# Fitting a nanobody to a cupin pocket

How do you bind a pocket that is greasy and charged at once? Our target, a bacterial ChrR-like cupin domain-containing protein, sets phenylalanines and valines beside glutamates, histidines and arginines. Covering the nonpolar groups is favorable, but burying the polar ones costs energy unless they find new partners.

Here is the target: MNTEAEVTHDREPEDGYWNPLAPESADRWHPVSGLEGRAEELTLHEDPALGTYTRLTRFLPGADTTEFGGKSHTYPEQVMILSGRLYDEAVGRWLTAGDYVARPPGQWHGPFRTETGCVVLEVSFPGRVR

And here is our starting nanobody: QVQLVESGGALVQPGGSLRLSCAASGFTFSYYYMSWYRQAPGKEREWVAAIRSVGGITSYEDSVKGRFTISRDDARNTVYLQMNSLKPEDTAVYYCARIHRSIFSDEDYWGQGTQVTVSS

Folding the sequences together gives this model.
């Protein structure tokens, strides 16, 4: 594990394709507040005016968010497991790549744990449904 | 504890300029986008501009585009709003905000606001 990988990190290419999981993107990941050393996030897209976002969360090996607790949101959230395994205590089972949920506002999730790590894609389109 | 403190609001004439500042503390500033909102008398608070943490990408509400510029200085934990070509309809209390939505967070943080008045 080498943080001295190529430092010629570029902004998103003009054609729009880039790899958030590549070493060149390492400086775009940052710790989740309150979960330093356990979870990191990288924003793929967001529109603060609409409250929409597309984000990656990376749970590091050995992560356990029990002390952080479970959460619910006032906005909807969709999540898909991209890699690894994640235990979600709110549903009482392990989740693996390809597992998906569309959580309406108010639905609980977490706390979470993983042994070997997990990457999830999270998306919200709260929109102007009213 | 997260704190946001705005400054720079004043009375100016139409066509004038102001620079607002928002000093942030209590969090790792460079990880978050920062936003400006405003609230005119009798109106709901509305979004004005935002600046992302990485890449410095900015976005603006249509009525201020081309006149207002948001910027940030991560070394000083400060976000700015340069307001040019001010109009009476820009009169409002301006608020700095840290708004972050994720699987873990739905907390919003707001400053106390700074008054901008544009009148002849």
């Amino acid at each position: 594990m080498n943080t001295e990988a190529e430092v010629t990190h570029d902004r998103e290419p003009e054609d729009g394709y880039w790899n958030p999981l590549a070493p060149e993107s390492a400086d775009r990941w940052h710790p989740v507040s309150g979960l330093e050393g356990r979870a990191e996030e990288l924003t793929l897209h967001e529109d603060p005016a609409l409250g929409t976002y597309t984000r990656l969360t990376r749970f590091l090996p050995g992560a356990d968010t029990t002390e952080f607790g479970g959460k619910s949101h006032t906005y909807p959230e969709q999540v898909m497991i991209l890699s690894g395994r994640l235990y979600d205590e709110a549903v009482g089972r392990w989740l693996t790549a390809g597992d998906y949920v569309a959580r309406p506002p108010g639905q609980w999730h977490g706390p979470f744990r993983t042994e070997t790590g997990c990457v999830v894609l999270e998306v919200s389109f709260p929109g102007r449904v009213r | 504890q997260v704190q946001l403190v705005e400054s720079g609001g004043a009375l100016v004439q139409p066509g004038g300029s102001l620079r607002l500042s928002c000093a942030a503390s209590g969090f790792t500033f460079s990880y978050y986008y920062m936003s400006w909102y405003r609230q005119a008398p009798g109106k709901e608070r509305e979004w004005v501009a935002a600046i992302r943490s990485v890449g410095g990408i900015t976005s603006y509400e249509d009525s201020v585009k081309g006149r207002f510029t948001i910027s940030r200085d991560d070394a000083r934990n400060t976000v700015y709003l340069q307001m040019n070509s001010l109009k009476p309809e820009d009169t409002a209390v301006y608020y700095c905000a840290r708004i972050h939505r994720s699987i873990f967070s739905d907390e919003d943080y707001w400053g106390q606001g700074t008054q901008v008045t544009v009148s002849s």

Numbering runs sequentially along each chain, with no antibody scheme. All structures here are models, and all binding effects are computed from them, not measured.

At the start, the nanobody's CDR3 loop reaches into the pocket with Ile103 and Phe104, while CDR1 and CDR2 rest on the rim. Every replacement is in the nanobody, and we compare each mutant with the best design so far, the reference.

## Tyr33 to Phe

Against the reference, Tyr33 to Phe is predicted to win on binding. Either ring at this CDR1 position lies against target Glu46 and Pro48. The hydroxyl has no hydrogen bond to the target, so removing it may spare the cost of stripping away its water. We carry Phe33 forward.

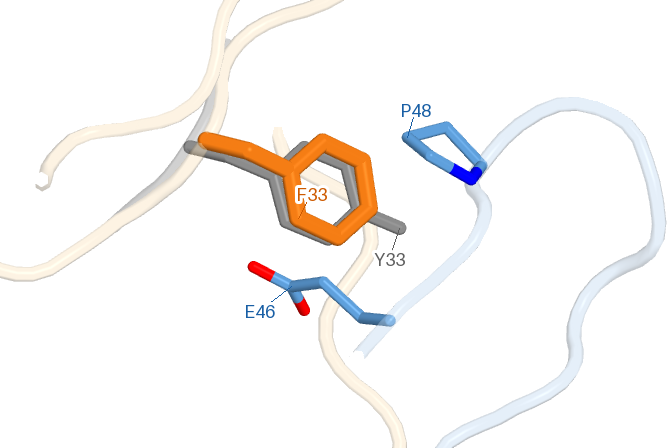
Tyr33 to Phe beside target Glu46 and Pro48, with the old side chain gray, the new one orange and the target's residues blue. The close-ups each come from a single predicted structure, whose polar contacts are dashed; the description keeps to bonds found in a majority of the models.

## Arg52 to Ser

If you change Arg52 to Ser in CDR2, predicted binding goes down. Arginine only grazes target Glu46, and serine here makes no lasting contact. CDR3 also loses a backbone hydrogen bond to target His73, so the cost may be indirect. The reference stands.

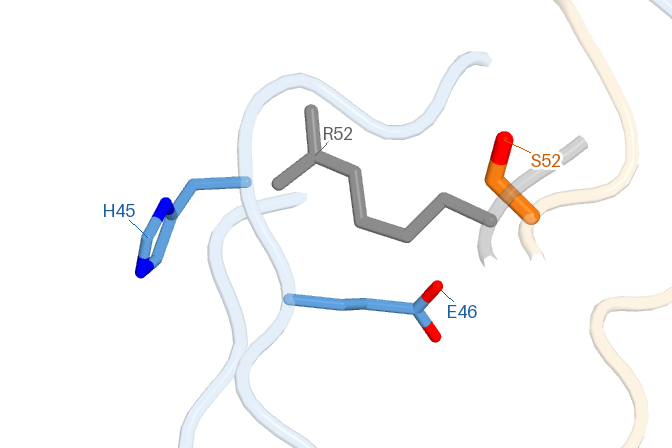
Arg52 to Ser near target His45 and Glu46.

## Ser35 to Asn and Ser105 to Thr

The mutant with Ser35 to Asn and Ser105 to Thr is expected to associate less readily than the reference. In CDR1, position 35 skims target Pro48 either way. In CDR3, position 105 loses its backbone hydrogen bond to target Tyr75, and nanobody Ser102 loses those to target His73 and Tyr75. Perhaps branched threonine disturbs the loop, but we cannot separate the replacements. Neither is kept.

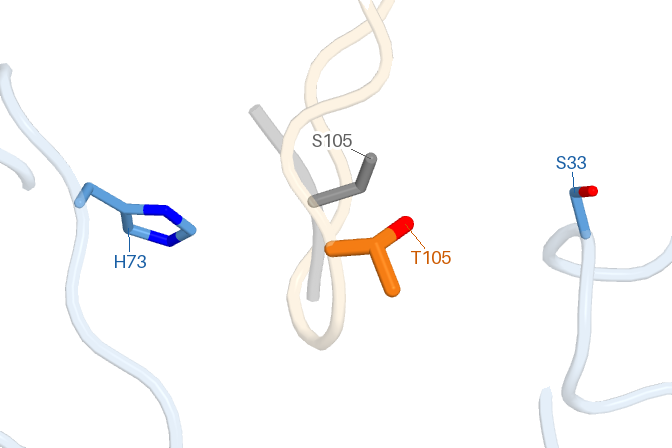
Ser105 to Thr near target Ser33 and His73.

## Tyr31 to Asn

Predicted binding by the Tyr31 to Asn mutant trails that of the reference. This CDR1 tyrosine covers target His30 and Pro31, whereas asparagine reaches only the histidine. Leaving the proline uncovered may be the cost, and we drop the replacement.

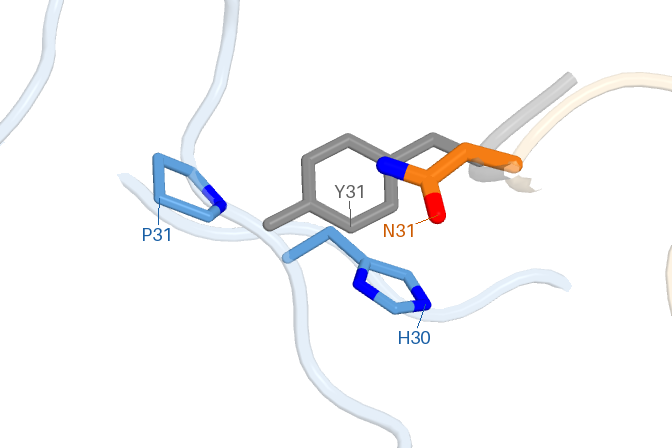
Tyr31 to Asn beside target His30 and Pro31.

## Arg52 to Ser, His100 to Tyr and Ser105 to Lys

After Arg52 to Ser, His100 to Tyr and Ser105 to Lys, computed affinity is about the same. In CDR3, Tyr100 preserves histidine's hydrogen bond to target Glu41, and Lys105 trades a bond to target Tyr75 for one to the backbone of target Ser33. Ser52 has no stable partner. A salt bridge to target Lys71 appears while other backbone bonds vanish, so gains and losses may cancel. The reference stays.

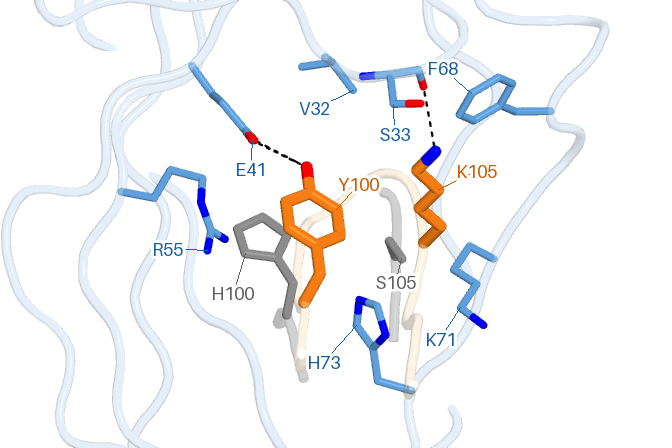
His100 to Tyr and Ser105 to Lys among target Ser33, Glu41, Arg55 and Lys71.

## Arg101 to Tyr and Asp106 to Glu

Against the reference, Arg101 to Tyr with Asp106 to Glu is predicted to lose on binding. Both sit in CDR3. Tyr101 retains arginine's contacts with target Tyr53, Arg55 and Tyr75, and Glu106 adds hydrogen bonds to target Thr74, though nanobody His100 slips off target Arg55. The contacts do not readily explain this loss. We keep neither.

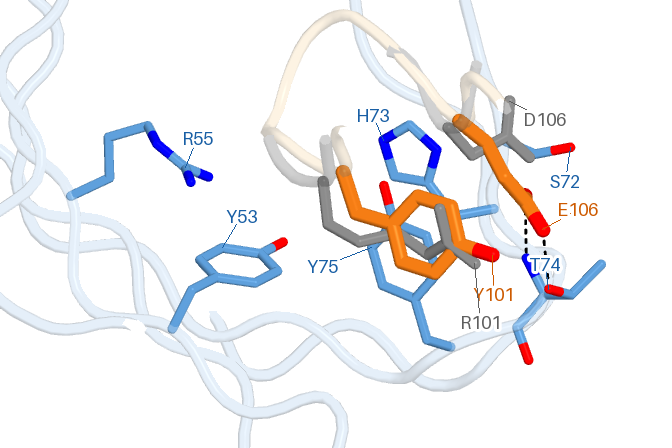
Arg101 to Tyr and Asp106 to Glu near target Tyr53, Arg55, Thr74 and Tyr75.

## Tyr31 to Gly, Arg52 to Ser and Ser105 to Lys

If you combine Tyr31 to Gly, Arg52 to Ser and Ser105 to Lys, predicted binding falls steeply. This removes the ring covering target His30 and Pro31 and alters every CDR. The mutant cannot be placed reliably on the target, so we have no new contacts to interpret, and we set it aside.

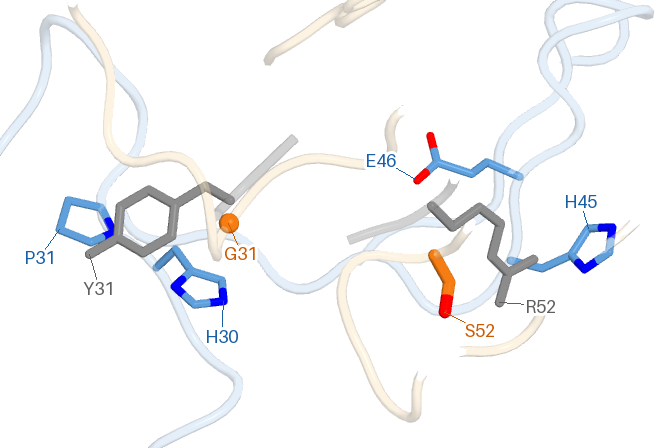
Tyr31 to Gly and Arg52 to Ser with target His30, Pro31, His45 and Glu46.

## Val54 to Asn and His100 to Arg

With Val54 to Asn and His100 to Arg, the nanobody is expected to associate far less readily. In the reference, Val54 of CDR2 brushes target Asp10, and His100 bonds to target Glu41 while leaning on target Arg55. Another arginine there might be repelled, but the mutant's placement is too uncertain to tell. The reference holds.

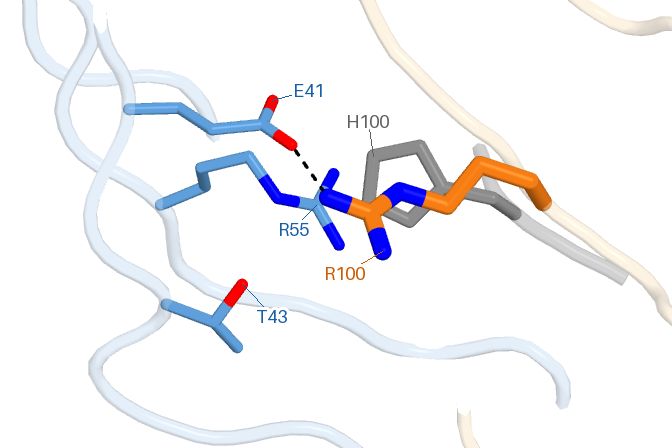
His100 to Arg with target Glu41, Thr43 and Arg55.

## Phe33 to Leu and Ile103 to Phe

Modelled binding by the mutant with Phe33 to Leu and Ile103 to Phe surpasses that of the reference. Leu33 still lies against target Glu46 and Pro48. The nanobody shifts, and position 103 gives up its backbone hydrogen bonds while its new ring settles among target Leu35, Thr57, Phe59 and Phe112. That largely nonpolar wall plausibly suits phenylalanine, though the gain belongs to the pair. Both enter the reference.

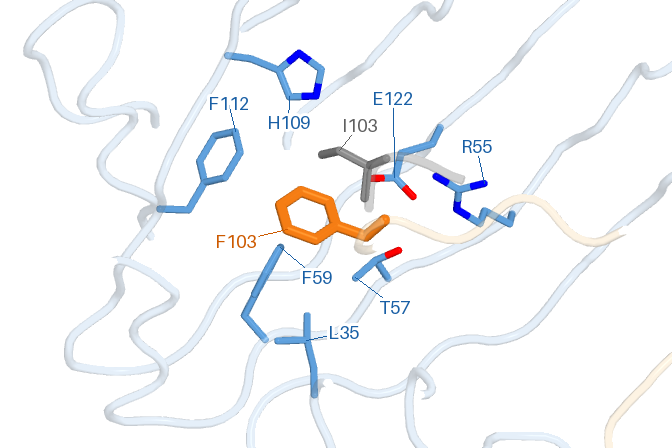
Ile103 to Phe among target Leu35, Thr57, Phe59 and Phe112.

## Leu33 to Phe

After Leu33 to Phe, predicted affinity is lower. The restored ring touches target Glu46 but misses target Pro48. This isolates position 33: with Phe103 in the pocket, the smaller leucine seems to fit the rim better. Leu33 stays.

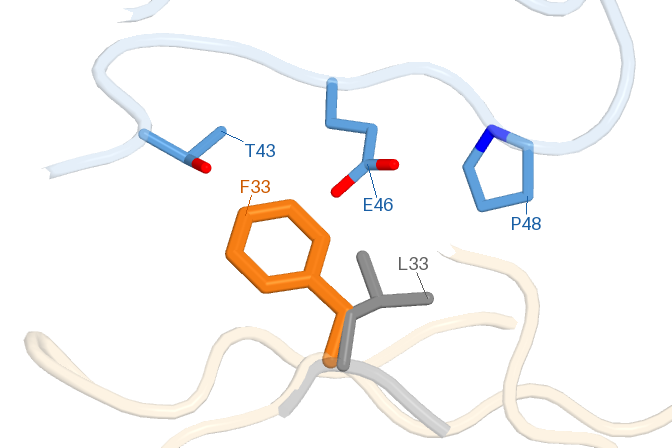
Leu33 to Phe beside target Thr43, Glu46 and Pro48.

## Tyr31 to Phe, Leu33 to Asn and Phe103 to Tyr

Against the reference, the combination of Tyr31 to Phe, Leu33 to Asn and Phe103 to Tyr is predicted to lose heavily. The nanobody moves, Phe31 leaves target His30 and Pro31, and Asn33 scarcely reaches target Glu46. Tyr103 bonds to target Thr65 but abandons target Thr57 and Phe59. Poorer packing at both rim and pocket may be responsible, and nothing is retained.

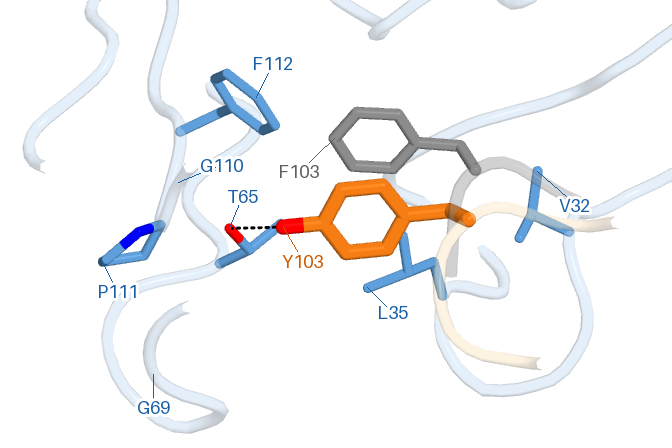
Phe103 to Tyr near target Leu35, Thr65 and Phe112.

## Leu33 to Phe, Gly56 to Asp and Phe103 to Tyr

If you make Leu33 to Phe, Gly56 to Asp and Phe103 to Tyr together, computed binding drops sharply. Phe33 keeps leucine's contacts this time, Asp56 in CDR2 grazes target Arg11, and Tyr103 loses target Thr57. A hydroxyl may sit poorly against the nonpolar wall, but Phe33 is already unfavorable alone, so the blame is uncertain. We discard all three.

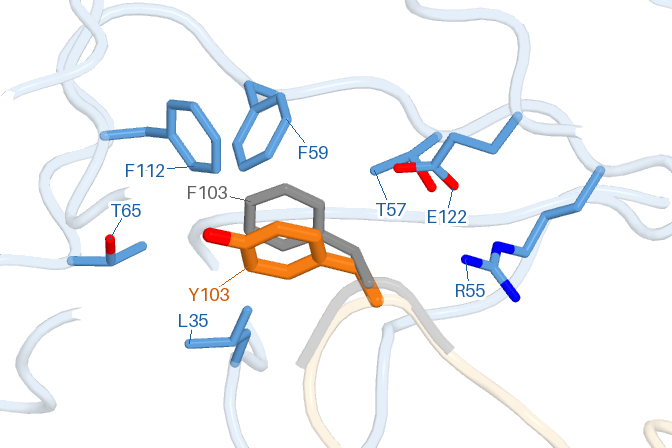
Phe103 to Tyr among target Leu35, Thr57, Phe59 and Phe112.

## Tyr31 to Ile, Gly55 to Thr and Ser102 to Thr

The mutant carrying Tyr31 to Ile, Gly55 to Thr and Ser102 to Thr is predicted to associate much less readily. Ile31 loses target Pro31 and the backbone bond to target His30, while Thr55 in CDR2 gains only glancing contacts. Thr102 in CDR3 presses on target Glu41 instead of bonding to target Arg55. The nanobody shifts, perhaps to accommodate the branched side chains. The reference is unchanged.

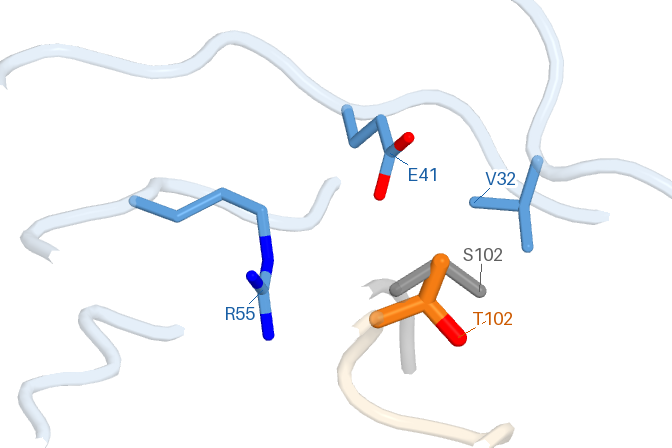
Ser102 to Thr near target Val32, Glu41 and Arg55.

## Phe103 to Gln, Phe104 to Val and Asp106 to Phe

With Phe103 to Gln, Phe104 to Val and Asp106 to Phe, modelled binding trails that of the reference. In a shifted pose, Gln103 bonds to target Arg103 and Glu122 and recovers the backbone bonds Ile103 had. But Val104 loses target Phe68 and Lys71, and Phe106 loses aspartate's hydrogen bond to target Tyr75. The new polar bonds apparently do not repay those losses, so the reference remains.

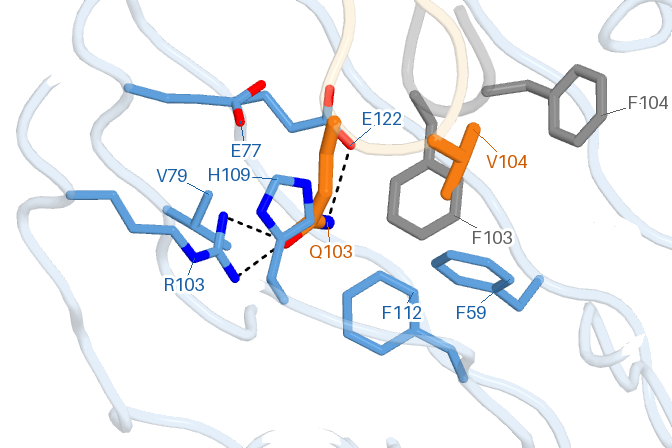
Phe103 to Gln and Phe104 to Val among target Phe59, Arg103, Phe112 and Glu122.

## Ser35 to Gly, Ser102 to Thr and Phe104 to Leu

After Ser35 to Gly, Ser102 to Thr and Phe104 to Leu, expected affinity is far lower. Gly35 loses a faint touch on target Pro48, and the backbone at 102 switches from target Arg55 to His73 and Tyr75. Leu104, like valine, misses target Phe68, suggesting that the ring's reach matters. As the nanobody shifts, CDR1 also loses contacts with target His30. We keep none of these.

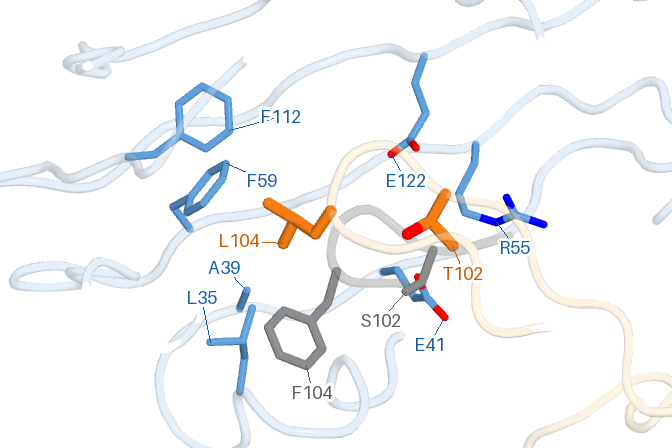
Phe104 to Leu and Ser102 to Thr near target Leu35, Arg55, Phe59 and Phe112.

## Tyr32 to Ser and Ile57 to Leu

Against the reference, Tyr32 to Ser with Ile57 to Leu is predicted to lose by a wide margin. Tyr32 in CDR1 rests on target His30, and serine loses that contact as the nanobody repositions. Position 57 in CDR2 has no steady partner either way, so the missing ring is the likelier cause, though it is not tested alone. Both are dropped.

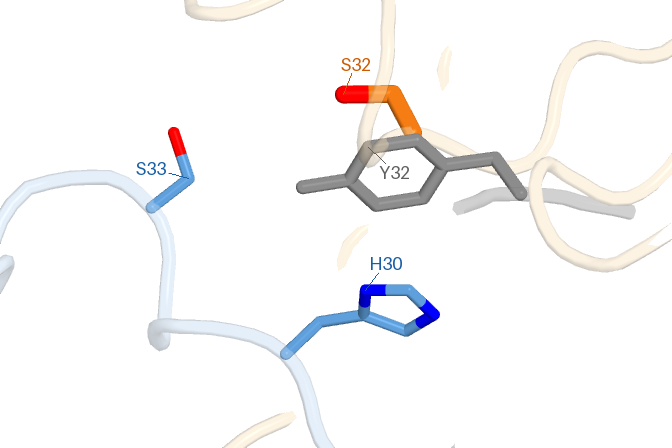
Tyr32 to Ser beside target His30 and Ser33.

## Leu33 to Asn and Ile57 to Val

If you pair Leu33 to Asn with Ile57 to Val, predicted binding goes far down. Asn33 forms a hydrogen bond to target Glu46 but no longer covers target Pro48, and Val57 stays off the interface. This patch seems to value nonpolar cover above a hydrogen bond. We stay with the reference.

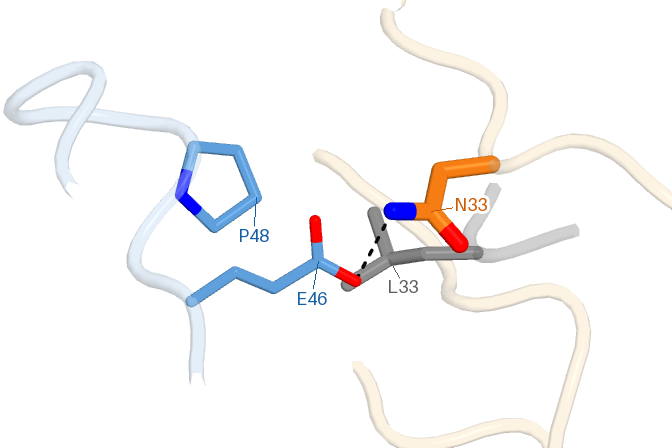
Leu33 to Asn beside target Glu46 and Pro48.

## Tyr31 to Gly, Arg52 to Ser and His100 to Tyr

The mutant with Tyr31 to Gly, Arg52 to Ser and His100 to Tyr is predicted to associate more readily than the reference. The nanobody resettles. Gly31 keeps the backbone bond to target His30, while nanobody Thr28 takes over covering target His30 and Pro31. Ser52 now bonds to target Glu46, and Tyr100 packs against and bonds to both target Glu41 and Arg55, where histidine bonds only to the glutamate.

We have met each replacement in a mutant that ties or loses, so their value probably depends on one another or on Leu33 and Phe103. We carry all three forward.

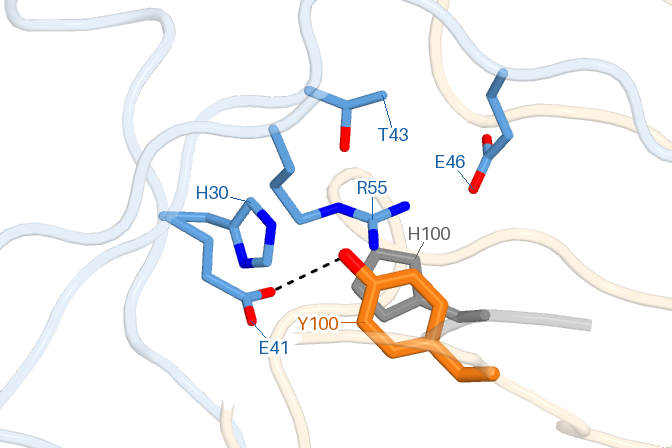
His100 to Tyr with target Glu41, Thr43 and Arg55.

## The resulting nanobody

That mutant is our best overall, with predicted binding far better than the start. It combines Tyr31 to Gly, Tyr33 to Leu, Arg52 to Ser, His100 to Tyr and Ile103 to Phe, and its interface is modelled with confidence.

Its sequence is: QVQLVESGGALVQPGGSLRLSCAASGFTFSGYLMSWYRQAPGKEREWVAAISSVGGITSYEDSVKGRFTISRDDARNTVYLQMNSLKPEDTAVYYCARIYRSFFSDEDYWGQGTQVTVSS

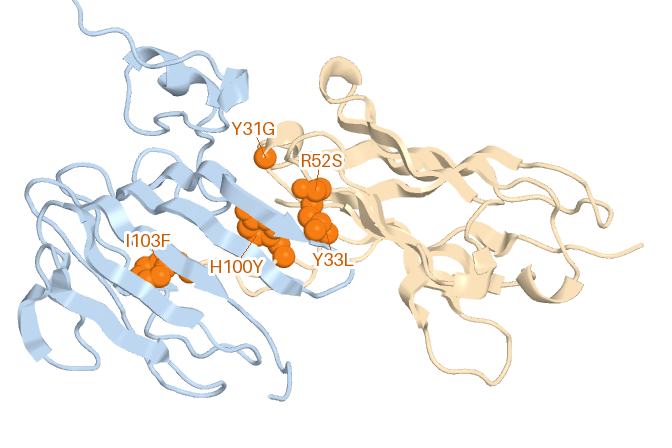
The whole complex, with the target pale blue, the nanobody pale orange and side chains that differ from the start as orange spheres.

## What this target wants

The predictions favor a CDR3 that meets the pocket's nonpolar groups with rings and its polar groups largely with backbone. Nanobody Phe103 does both, lying against target Phe59, Val79, Phe112 and Val120 while its backbone bonds to target His73, Glu77 and Glu122. Beside it, Phe104 covers target Val32, Leu35 and Phe68. Tyrosine at 100 and a small serine at 102 engage the target's Glu41 and Arg55, and aspartate at 106 pairs with target Lys71.

On the rim, they favor a modest nonpolar side chain at 33, with leucine the best tried, and a ring at 32 against target His30. Small residues at 31 and 52 are favored only in combination with the other retained replacements.

They argue against asparagine at 33, threonine at 102, tyrosine or glutamine at 103 and smaller side chains at 104, although each warning comes from mutants with several replacements. Above all, they discourage giving up nonpolar packing just to gain a hydrogen bond.